# Side-chain swaps in a nanobody against the Alphabaculovirus 25K FP protein

Target, a frameshift mutant of the 25K FP protein (possibly one domain): METDLINVPILKSLIKHEIDRSVNDNMSVIKGKIKKLENDKLNDTVEIYGIHDRKLYNKKIRNNYVRKICTLLDLDYRLVAETDFEKNHICVKLSNAVTAKEWQTRSREVRLKNYDLDIDYDGPVKIFVAATAEHKQLLKKNS

Starting nanobody, numbered sequentially along the chain: QVQLVESGGGLVQPGRSLRLSCAASGYTFPIPVMAWYRQAPGKQRELVASIGYFGKTRYADSVKGRFTISRDNGKNTVYLQMNSLKPEDTAVYYCNVGYGRYWGQGTQVTVSS

Predicted complex (target, then binder):
């Protein structure tokens, strides 16, 4: 058929366009899945700010505060997998993202202060679900 | 909703004692800090004593050594043992939780001859 020979460049272009579209669609899906996995990895971690104690690098002291927080927020300390201290906050790894969101929600309801932890300082203690650096920047812009 | 019921106020002679109680109900979480405030006529409301869930206490300087705050976490109840009462302790005493969020109706303490 004569139109098939004339249309070979057009057909190659259409095939290339369809391949490129399929690759772009798959990359968009993969990028979306990667972003979700990165957020899910952090979603089971909470960050505790505002505890006025210079010894939070000490695991025993840090874990004692986390235990008191669990008591005050009616949370199960057994769901705490581990804790760590970053420069200005405690990181608490929990069993899952639902538990981490529960910590944040109860913190907002109870509005803990350092006095609640037997610390003579009239400042708040706040708990947030951990976020990527990109997400933290968006939260700052909208606060 | 959240209710605070004070009791134990009254008229007493100087040097005598009173014990105030405040029972909290309707609070869905453990109550972190419970406190007693007082207000004398013409004066601002002042902190008398506070107690944390884990037992840490604070006292106004004017009552240290005479007043003892305690709590029963199982009953959500705070107590104020007031010993060696003076006329200057005369005030309406208020129970407080939530750092000023919830207040009782107050109970009158009068110390006079």
């Amino acid at each position: 058929m004569e139109t098939d020979l004339i249309n070979v460049p057009i057909l190659k272009s259409l095939i290339k366009h369809e391949i490129d579209r399929s690759v772009n669609d798959n990359m968009s899906v993969i990028k979306g899945k990667i972003k979700k996995l990165e957020n899910d990895k952090l979603n089971d971690t909470v960050e505790i700010y505002g505890i006025h104690d210079r010894k939070l690098y000490n695991k025993k002291i840090r874990n004692n505060y986390v235990r008191k927080i669990c008591t005050l927020l009616d949370l199960d300390y057994r769901l705490v997998a581990e804790t760590d201290f970053e420069k200005n906050h405690i990181c608490v790894k929990l069993s899952n993202a639902v538990t981490a969101k529960e910590w944040q929600t109860r913190s907002r309801e109870v509005r803990l202060k350092n006095y609640d932890l037997d610390i003579d300082y009239d400042g708040p203690v706040k708990i947030f679900v951990a976020a990527t650096a990109e997400h933290k920047q968006l939260l700052k812009k909208n606060s | 909703q959240v209710q605070l019921v004070e009791s134990g106020g009254g008229l007493v002679q100087p040097g005598r004692s009173l014990r105030l109680s405040c029972a909290a109900s309707g609070y869905t979480f453990p109550i972190p800090v419970m406190a007693w405030y007082r207000q004398a006529p013409g004066k601002q409301r002042e902190l008398v004593a506070s107690i944390g869930y884990f037992g840490k206490t604070r006292y106004a300087d004017s009552v240290k050594g005479r007043f003892t705050i305690s709590r029963d976490n199982g009953k959500n109840t705070v107590y104020l043992q007031m010993n060696s009462l003076k006329p200057e302790d005369t005030a309406v005493y208020y129970c407080n939780v939530g750092y000023g969020r919830y207040w009782g109706q107050g109970t009158q303490v009068t110390v006079s001859s």

All structures and changes in binding reported here are predictions, not measurements.

## V33R + R58I

Problem: In the computational model, does V33R + R58I tighten or loosen the complex?

Solution: Neither; modelled binding is about the same, so the parent sequence stays. In CDR1, Val33 rests against target Asp116, whereas Arg33 forms a salt bridge with it and hydrogen-bonds to the target's Tyr115 backbone. In CDR2, Ile58 touches Tyr115 as Arg58 does. The binder's Tyr99 loses packing against Asp116, so gains and losses may cancel.

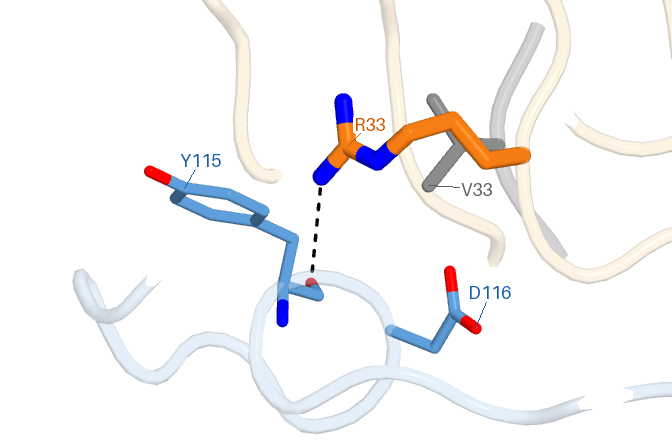
V33R beside target Tyr115 and Asp116, with the old side chain gray, the new one orange and target residues blue. Dashes in these pictures mark polar contacts in a single prediction; some don't hold up in repeat predictions, and the text doesn't count them.

## P30R + V33T

Problem: Do the predictions make P30R + V33T worth pursuing for binding?

Solution: Yes, it is predicted to bind better and becomes the parent sequence. Pro30 in CDR1 touches only target Leu72, while Arg30 adds a salt bridge to Asp74 and a hydrogen bond to the Thr71 backbone. The binder's Thr33, similar in size to valine, hydrogen-bonds to target Asp116 and meets Tyr115. Both swaps give acidic residues polar partners, and either could explain the gain.

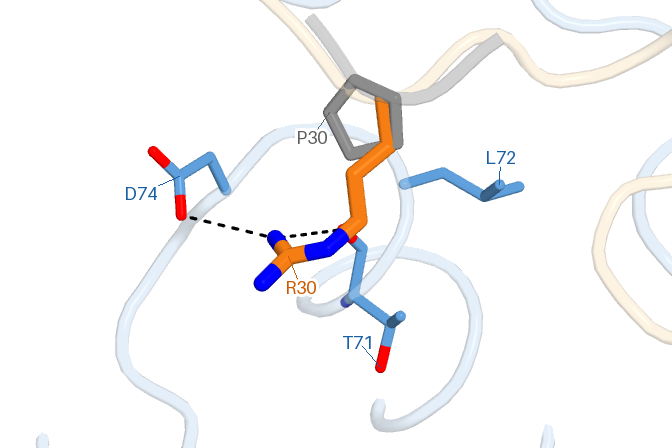
P30R with target Thr71, Leu72 and Asp74.

## F29N + I51T

Problem: Assume F29N + I51T is introduced. Is binding predicted to drop?

Solution: No, it is predicted to rise, and both swaps are carried forward. Phe29 in CDR1 lies against target Arg106, Glu109 and Val110; Asn29 instead hydrogen-bonds to Asp74. In CDR2, Ile51 has no lasting contact and Thr51 only grazes target Tyr115. The binder's Arg58 also gains a salt bridge to target Asp122. The new polar contacts may outweigh the lost ring, though neither swap is tested alone.

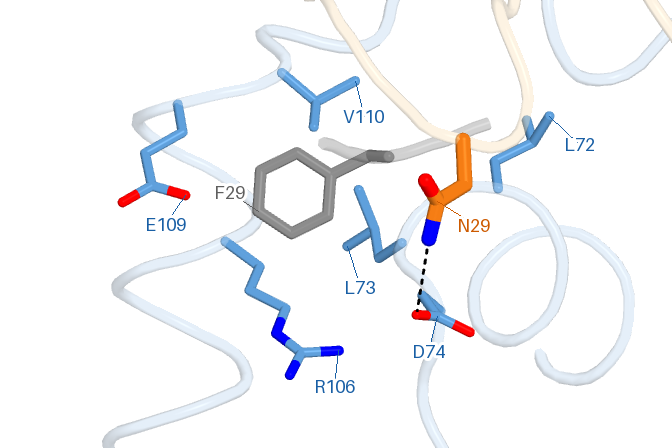
F29N with target Leu72, Asp74, Arg106, Glu109 and Val110.

## R30P

Problem: After R30P, is the nanobody expected to bind more or less avidly?

Solution: Less avidly, it seems, so Arg30 stays. Restoring proline in CDR1 removes the salt bridge to target Asp74 and the hydrogen bond to the Thr71 backbone, leaving faint contact with Thr71 and Leu72. This lone reversal suggests that arginine's reach and charge contribute in their own right.

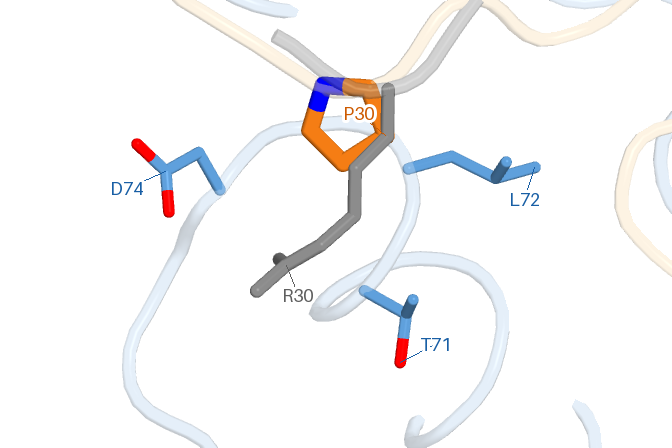
R30P with target Thr71, Leu72 and Asp74.

## P32G

Problem: Does the modelled P32G mutant hold the target more tightly?

Solution: Seemingly not; its predicted grip loosens greatly, and the swap is dropped. Pro32 in CDR1 nestles among target Leu72, Val110, Leu112 and Asp116, but glycine merely brushes Leu72 and Asp116. Proline probably both fills this largely hydrophobic patch and stiffens the loop.

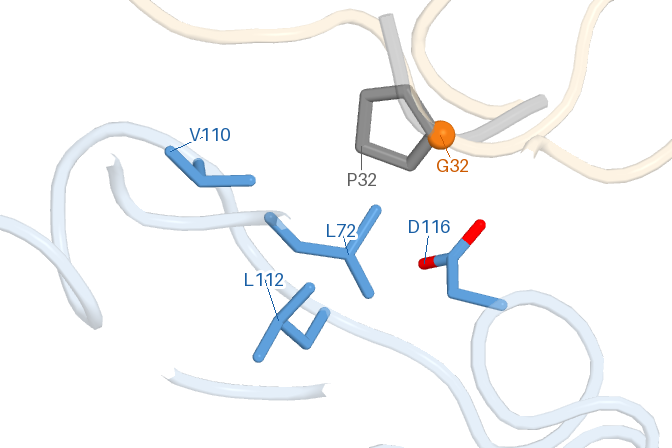
P32G with target Leu72, Val110, Leu112 and Asp116.

## Y99R

Problem: Say whether Y99R hurts or helps predicted binding.

Solution: It hurts badly in the model, so Tyr99 remains. This CDR3 tyrosine lies against target Lys113 and hydrogen-bonds to Asp116. Arginine gains a salt bridge to Asp116 and hydrogen bonds to the Val110 and Arg111 backbone, but brings positive charge close to Lys113. The binder's Arg101 also loses contacts with target Glu109 and Arg111. Repulsion and this disturbance plausibly outweigh the new bonds.

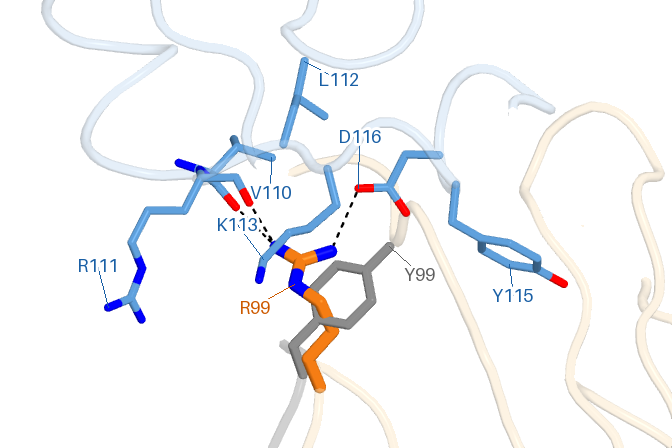
Y99R with target Val110, Arg111, Lys113 and Asp116.

## G52T

Problem: In the model, does G52T tighten or loosen the complex?

Solution: It tightens the modelled complex and joins the parent sequence. Gly52 in CDR2 hardly reaches target Tyr115, while threonine sits against it and hydrogen-bonds to Asp118. A small side chain offering both a methyl and a hydroxyl appears to suit this spot, even though the binder's Lys56 loses a backbone hydrogen bond with Tyr115.

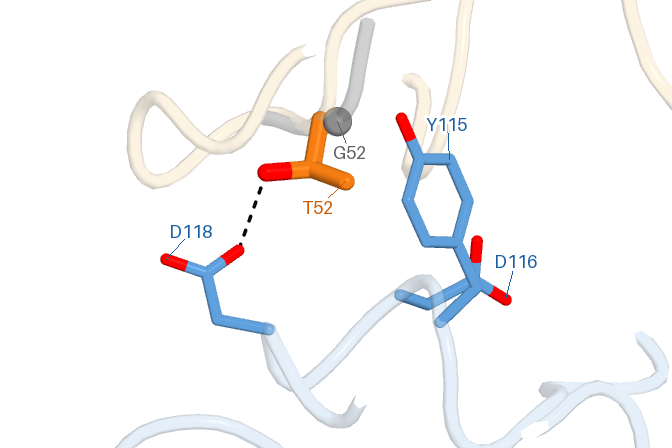
G52T with target Tyr115, Asp116 and Asp118.

## Y27R + T52A

Problem: Is Y27R + T52A worth pursuing for predicted binding?

Solution: No, it is predicted to bind far worse and is set aside. Ala52 still meets target Tyr115 but has no hydroxyl for Asp118. In CDR1, Tyr27 skims target Val110, while Arg27 finds no stable partner. Nearby, the binder's Thr28 and Asn29 lose target Val110 and Asp74, respectively. Either loop could be responsible.

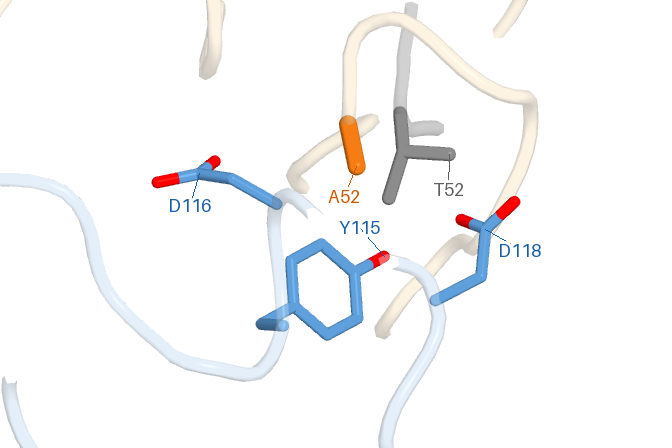
T52A with target Tyr115, Asp116 and Asp118.

## K56L + T57M

Problem: Assume K56L + T57M is introduced. Is binding predicted to drop?

Solution: Yes, it is predicted to drop steeply, and the parent sequence stands. In CDR2, Lys56 lies along target Tyr115, Asp118 and Asp120, while Thr57 only grazes Tyr115. The mutant cannot be placed reliably, so its contacts are unknown. Losing a positive charge beside the aspartates is a plausible cause, but methionine may contribute.

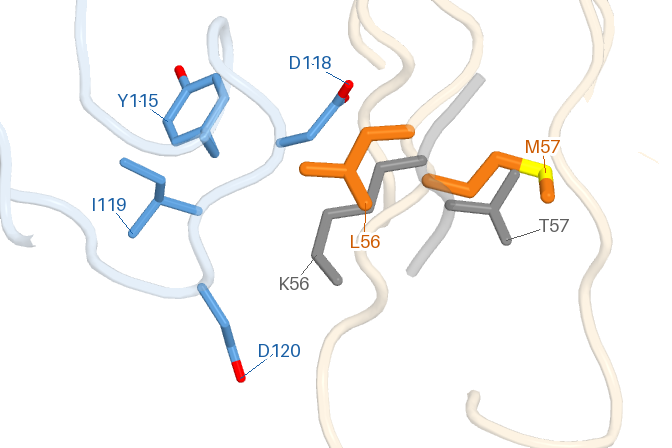
K56L + T57M with target Tyr115, Asp118, Ile119 and Asp120.

## S50Y + Y53R

Problem: After S50Y + Y53R, is the nanobody expected to bind more or less avidly?

Solution: Much less avidly, it seems, so neither CDR2 swap is kept. In the parent sequence, Ser50 hydrogen-bonds to target Tyr115, and Tyr53 covers Thr71 and Leu72. The mutant has no trustworthy bound arrangement. Tyrosine might crowd the serine's site, or arginine might poorly replace a ring against leucine.

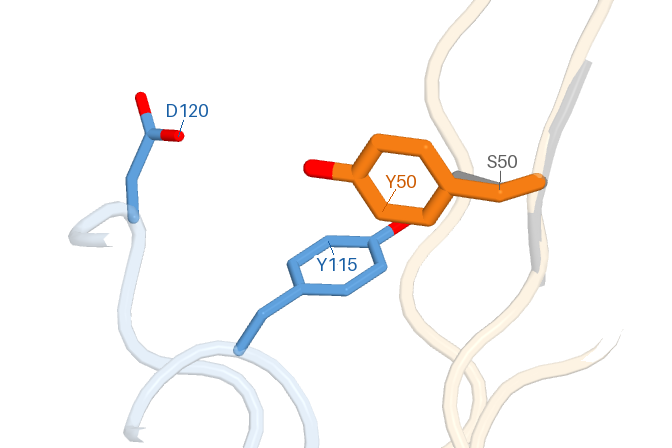
S50Y laid onto the parent sequence's pose, with target Tyr115 and Asp120.

## Y53N

Problem: Does the modelled Y53N mutant hold the target more tightly?

Solution: Seemingly not; its predicted grip is far weaker, and Tyr53 is retained. This CDR2 swap alone leaves the binding pose uncertain. Short, polar asparagine presumably cannot supply the broad surface that tyrosine lays over target Thr71 and Leu72.

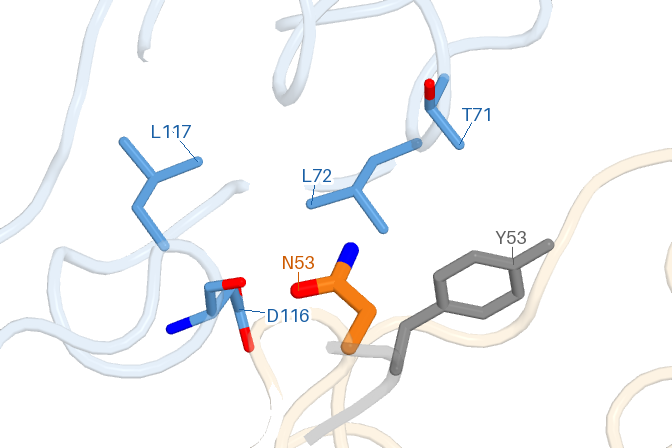
Y53N laid onto the parent sequence's pose, with target Thr71, Leu72, Asp116 and Leu117.

## P32T + F54M

Problem: Say whether P32T + F54M hurts or helps predicted binding.

Solution: It hurts greatly in the model and is discarded. The binder's Thr32 keeps proline's contacts with target Leu72 and Val110 but loses Leu112 and Asp116. Met54 in CDR2 meets target Lys68, Thr71 and Leu72, as phenylalanine does. CDR1 contacts also shift, with Asn29 leaving target Asp74 for Glu109. Given P32G, losing proline is a likely cause, although Met54 cannot be cleared.

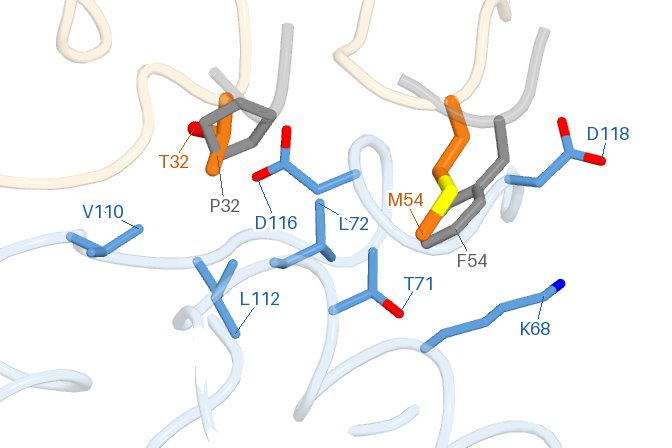
P32T + F54M with target Lys68, Thr71, Leu72, Val110, Leu112 and Asp116.

## F54R + R58Y

Problem: In the model, does F54R + R58Y tighten or loosen the complex?

Solution: It loosens the modelled complex severely, so the parent sequence is unchanged. No dependable pose emerges. In CDR2, arginine would replace a ring beside positively charged target Lys68, while tyrosine could not reproduce Arg58's salt bridges to target Asp120 and Asp122. Either could be costly.

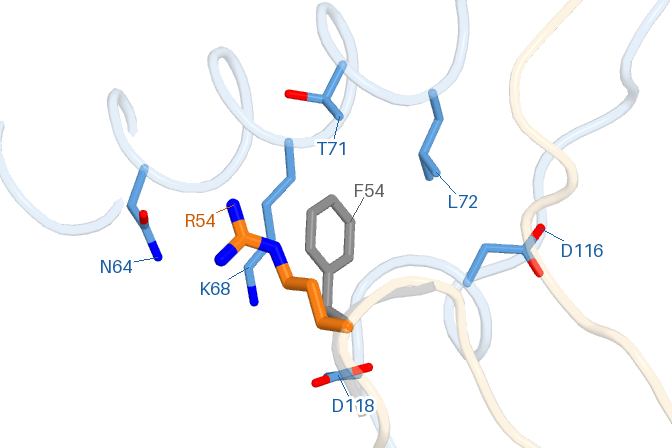
F54R laid onto the parent sequence's pose, with target Lys68, Thr71 and Leu72.

## T57V

Problem: Do the predictions make T57V worth pursuing?

Solution: Not for binding, which is predicted to stay about level, so Thr57 remains. Both similarly shaped side chains only brush target Tyr115, suggesting that this CDR2 hydroxyl contributes little.

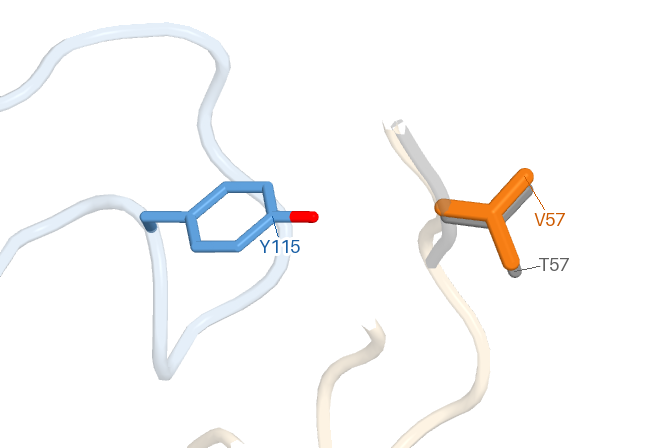
T57V with target Tyr115.

## S50D + Y99L

Problem: Assume S50D + Y99L is introduced. Is binding predicted to drop?

Solution: No, it is predicted to hold roughly steady, and the parent sequence stays. Like serine, the binder's Asp50 hydrogen-bonds to target Tyr115. Leu99 in CDR3 keeps contact with target Lys113 and Tyr115 but loses tyrosine's hydrogen bond to Asp116. Unless Asp50 compensates, that bond seems dispensable, and avoiding positive charge at position 99 may matter more.

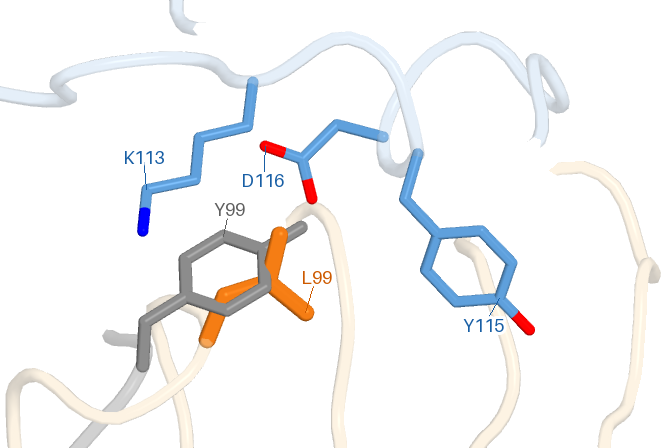
Y99L with target Lys113, Tyr115 and Asp116.

## R58W

Problem: After R58W, is the nanobody expected to bind more or less avidly?

Solution: Far less avidly, it seems, and Arg58 is kept. This CDR2 arginine has a backbone hydrogen bond with target Tyr115 and salt bridges to Asp120 and Asp122, whereas tryptophan scarcely meets Tyr115. The binder's Asn29 also loses target Asp74. Since the earlier mutant containing Ile58 shows no net loss, albeit in another background, ring bulk may matter alongside the missing charge.

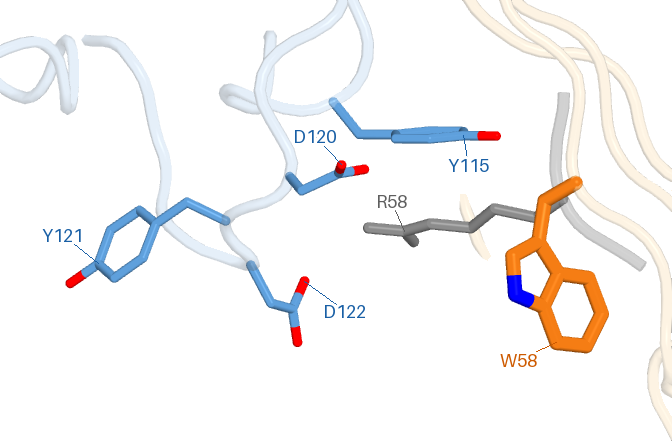
R58W with target Tyr115, Asp120, Tyr121 and Asp122.

## The resulting design

The best design carries F29N + P30R + V33T + I51T + G52T. It is predicted to bind far better than the starting nanobody, with a confidently modelled interface.

Final sequence: QVQLVESGGGLVQPGRSLRLSCAASGYTNRIPTMAWYRQAPGKQRELVASTTYFGKTRYADSVKGRFTISRDNGKNTVYLQMNSLKPEDTAVYYCNVGYGRYWGQGTQVTVSS

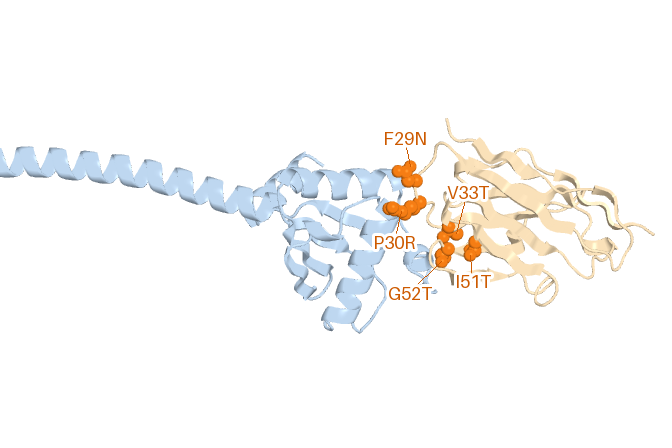
The whole final complex, with the target pale blue, the binder pale orange and side chains that differ from the start as orange spheres.

## What this target wants from a binder

The predictions favor nonpolar cover for the target's Leu72 and its surroundings. Binder Pro32 fits among Leu72, Val110 and Leu112, while Tyr53 and Phe54 lie over Thr71 and Leu72. The evidence is strongest for Pro32 and Tyr53, each tested alone.

They also favor polar partners for the target's aspartates: binder Asn29 and Arg30 for Asp74, Thr33 for Asp116, Thr52 for Asp118, Lys56 near Asp118 and Asp120, and Arg58 for Asp120 and Asp122. Single swaps support Arg30, Thr52 and Arg58. Against target Tyr115, small hydrogen-bonding residues appear to suit binder position 50, and an uncharged tyrosine or leucine suits position 99.

The models argue against replacing Pro32, shrinking Tyr53 to a polar residue, putting a bulky ring at binder position 58, or bringing positive charge near target Lys113, even when it gains a salt bridge.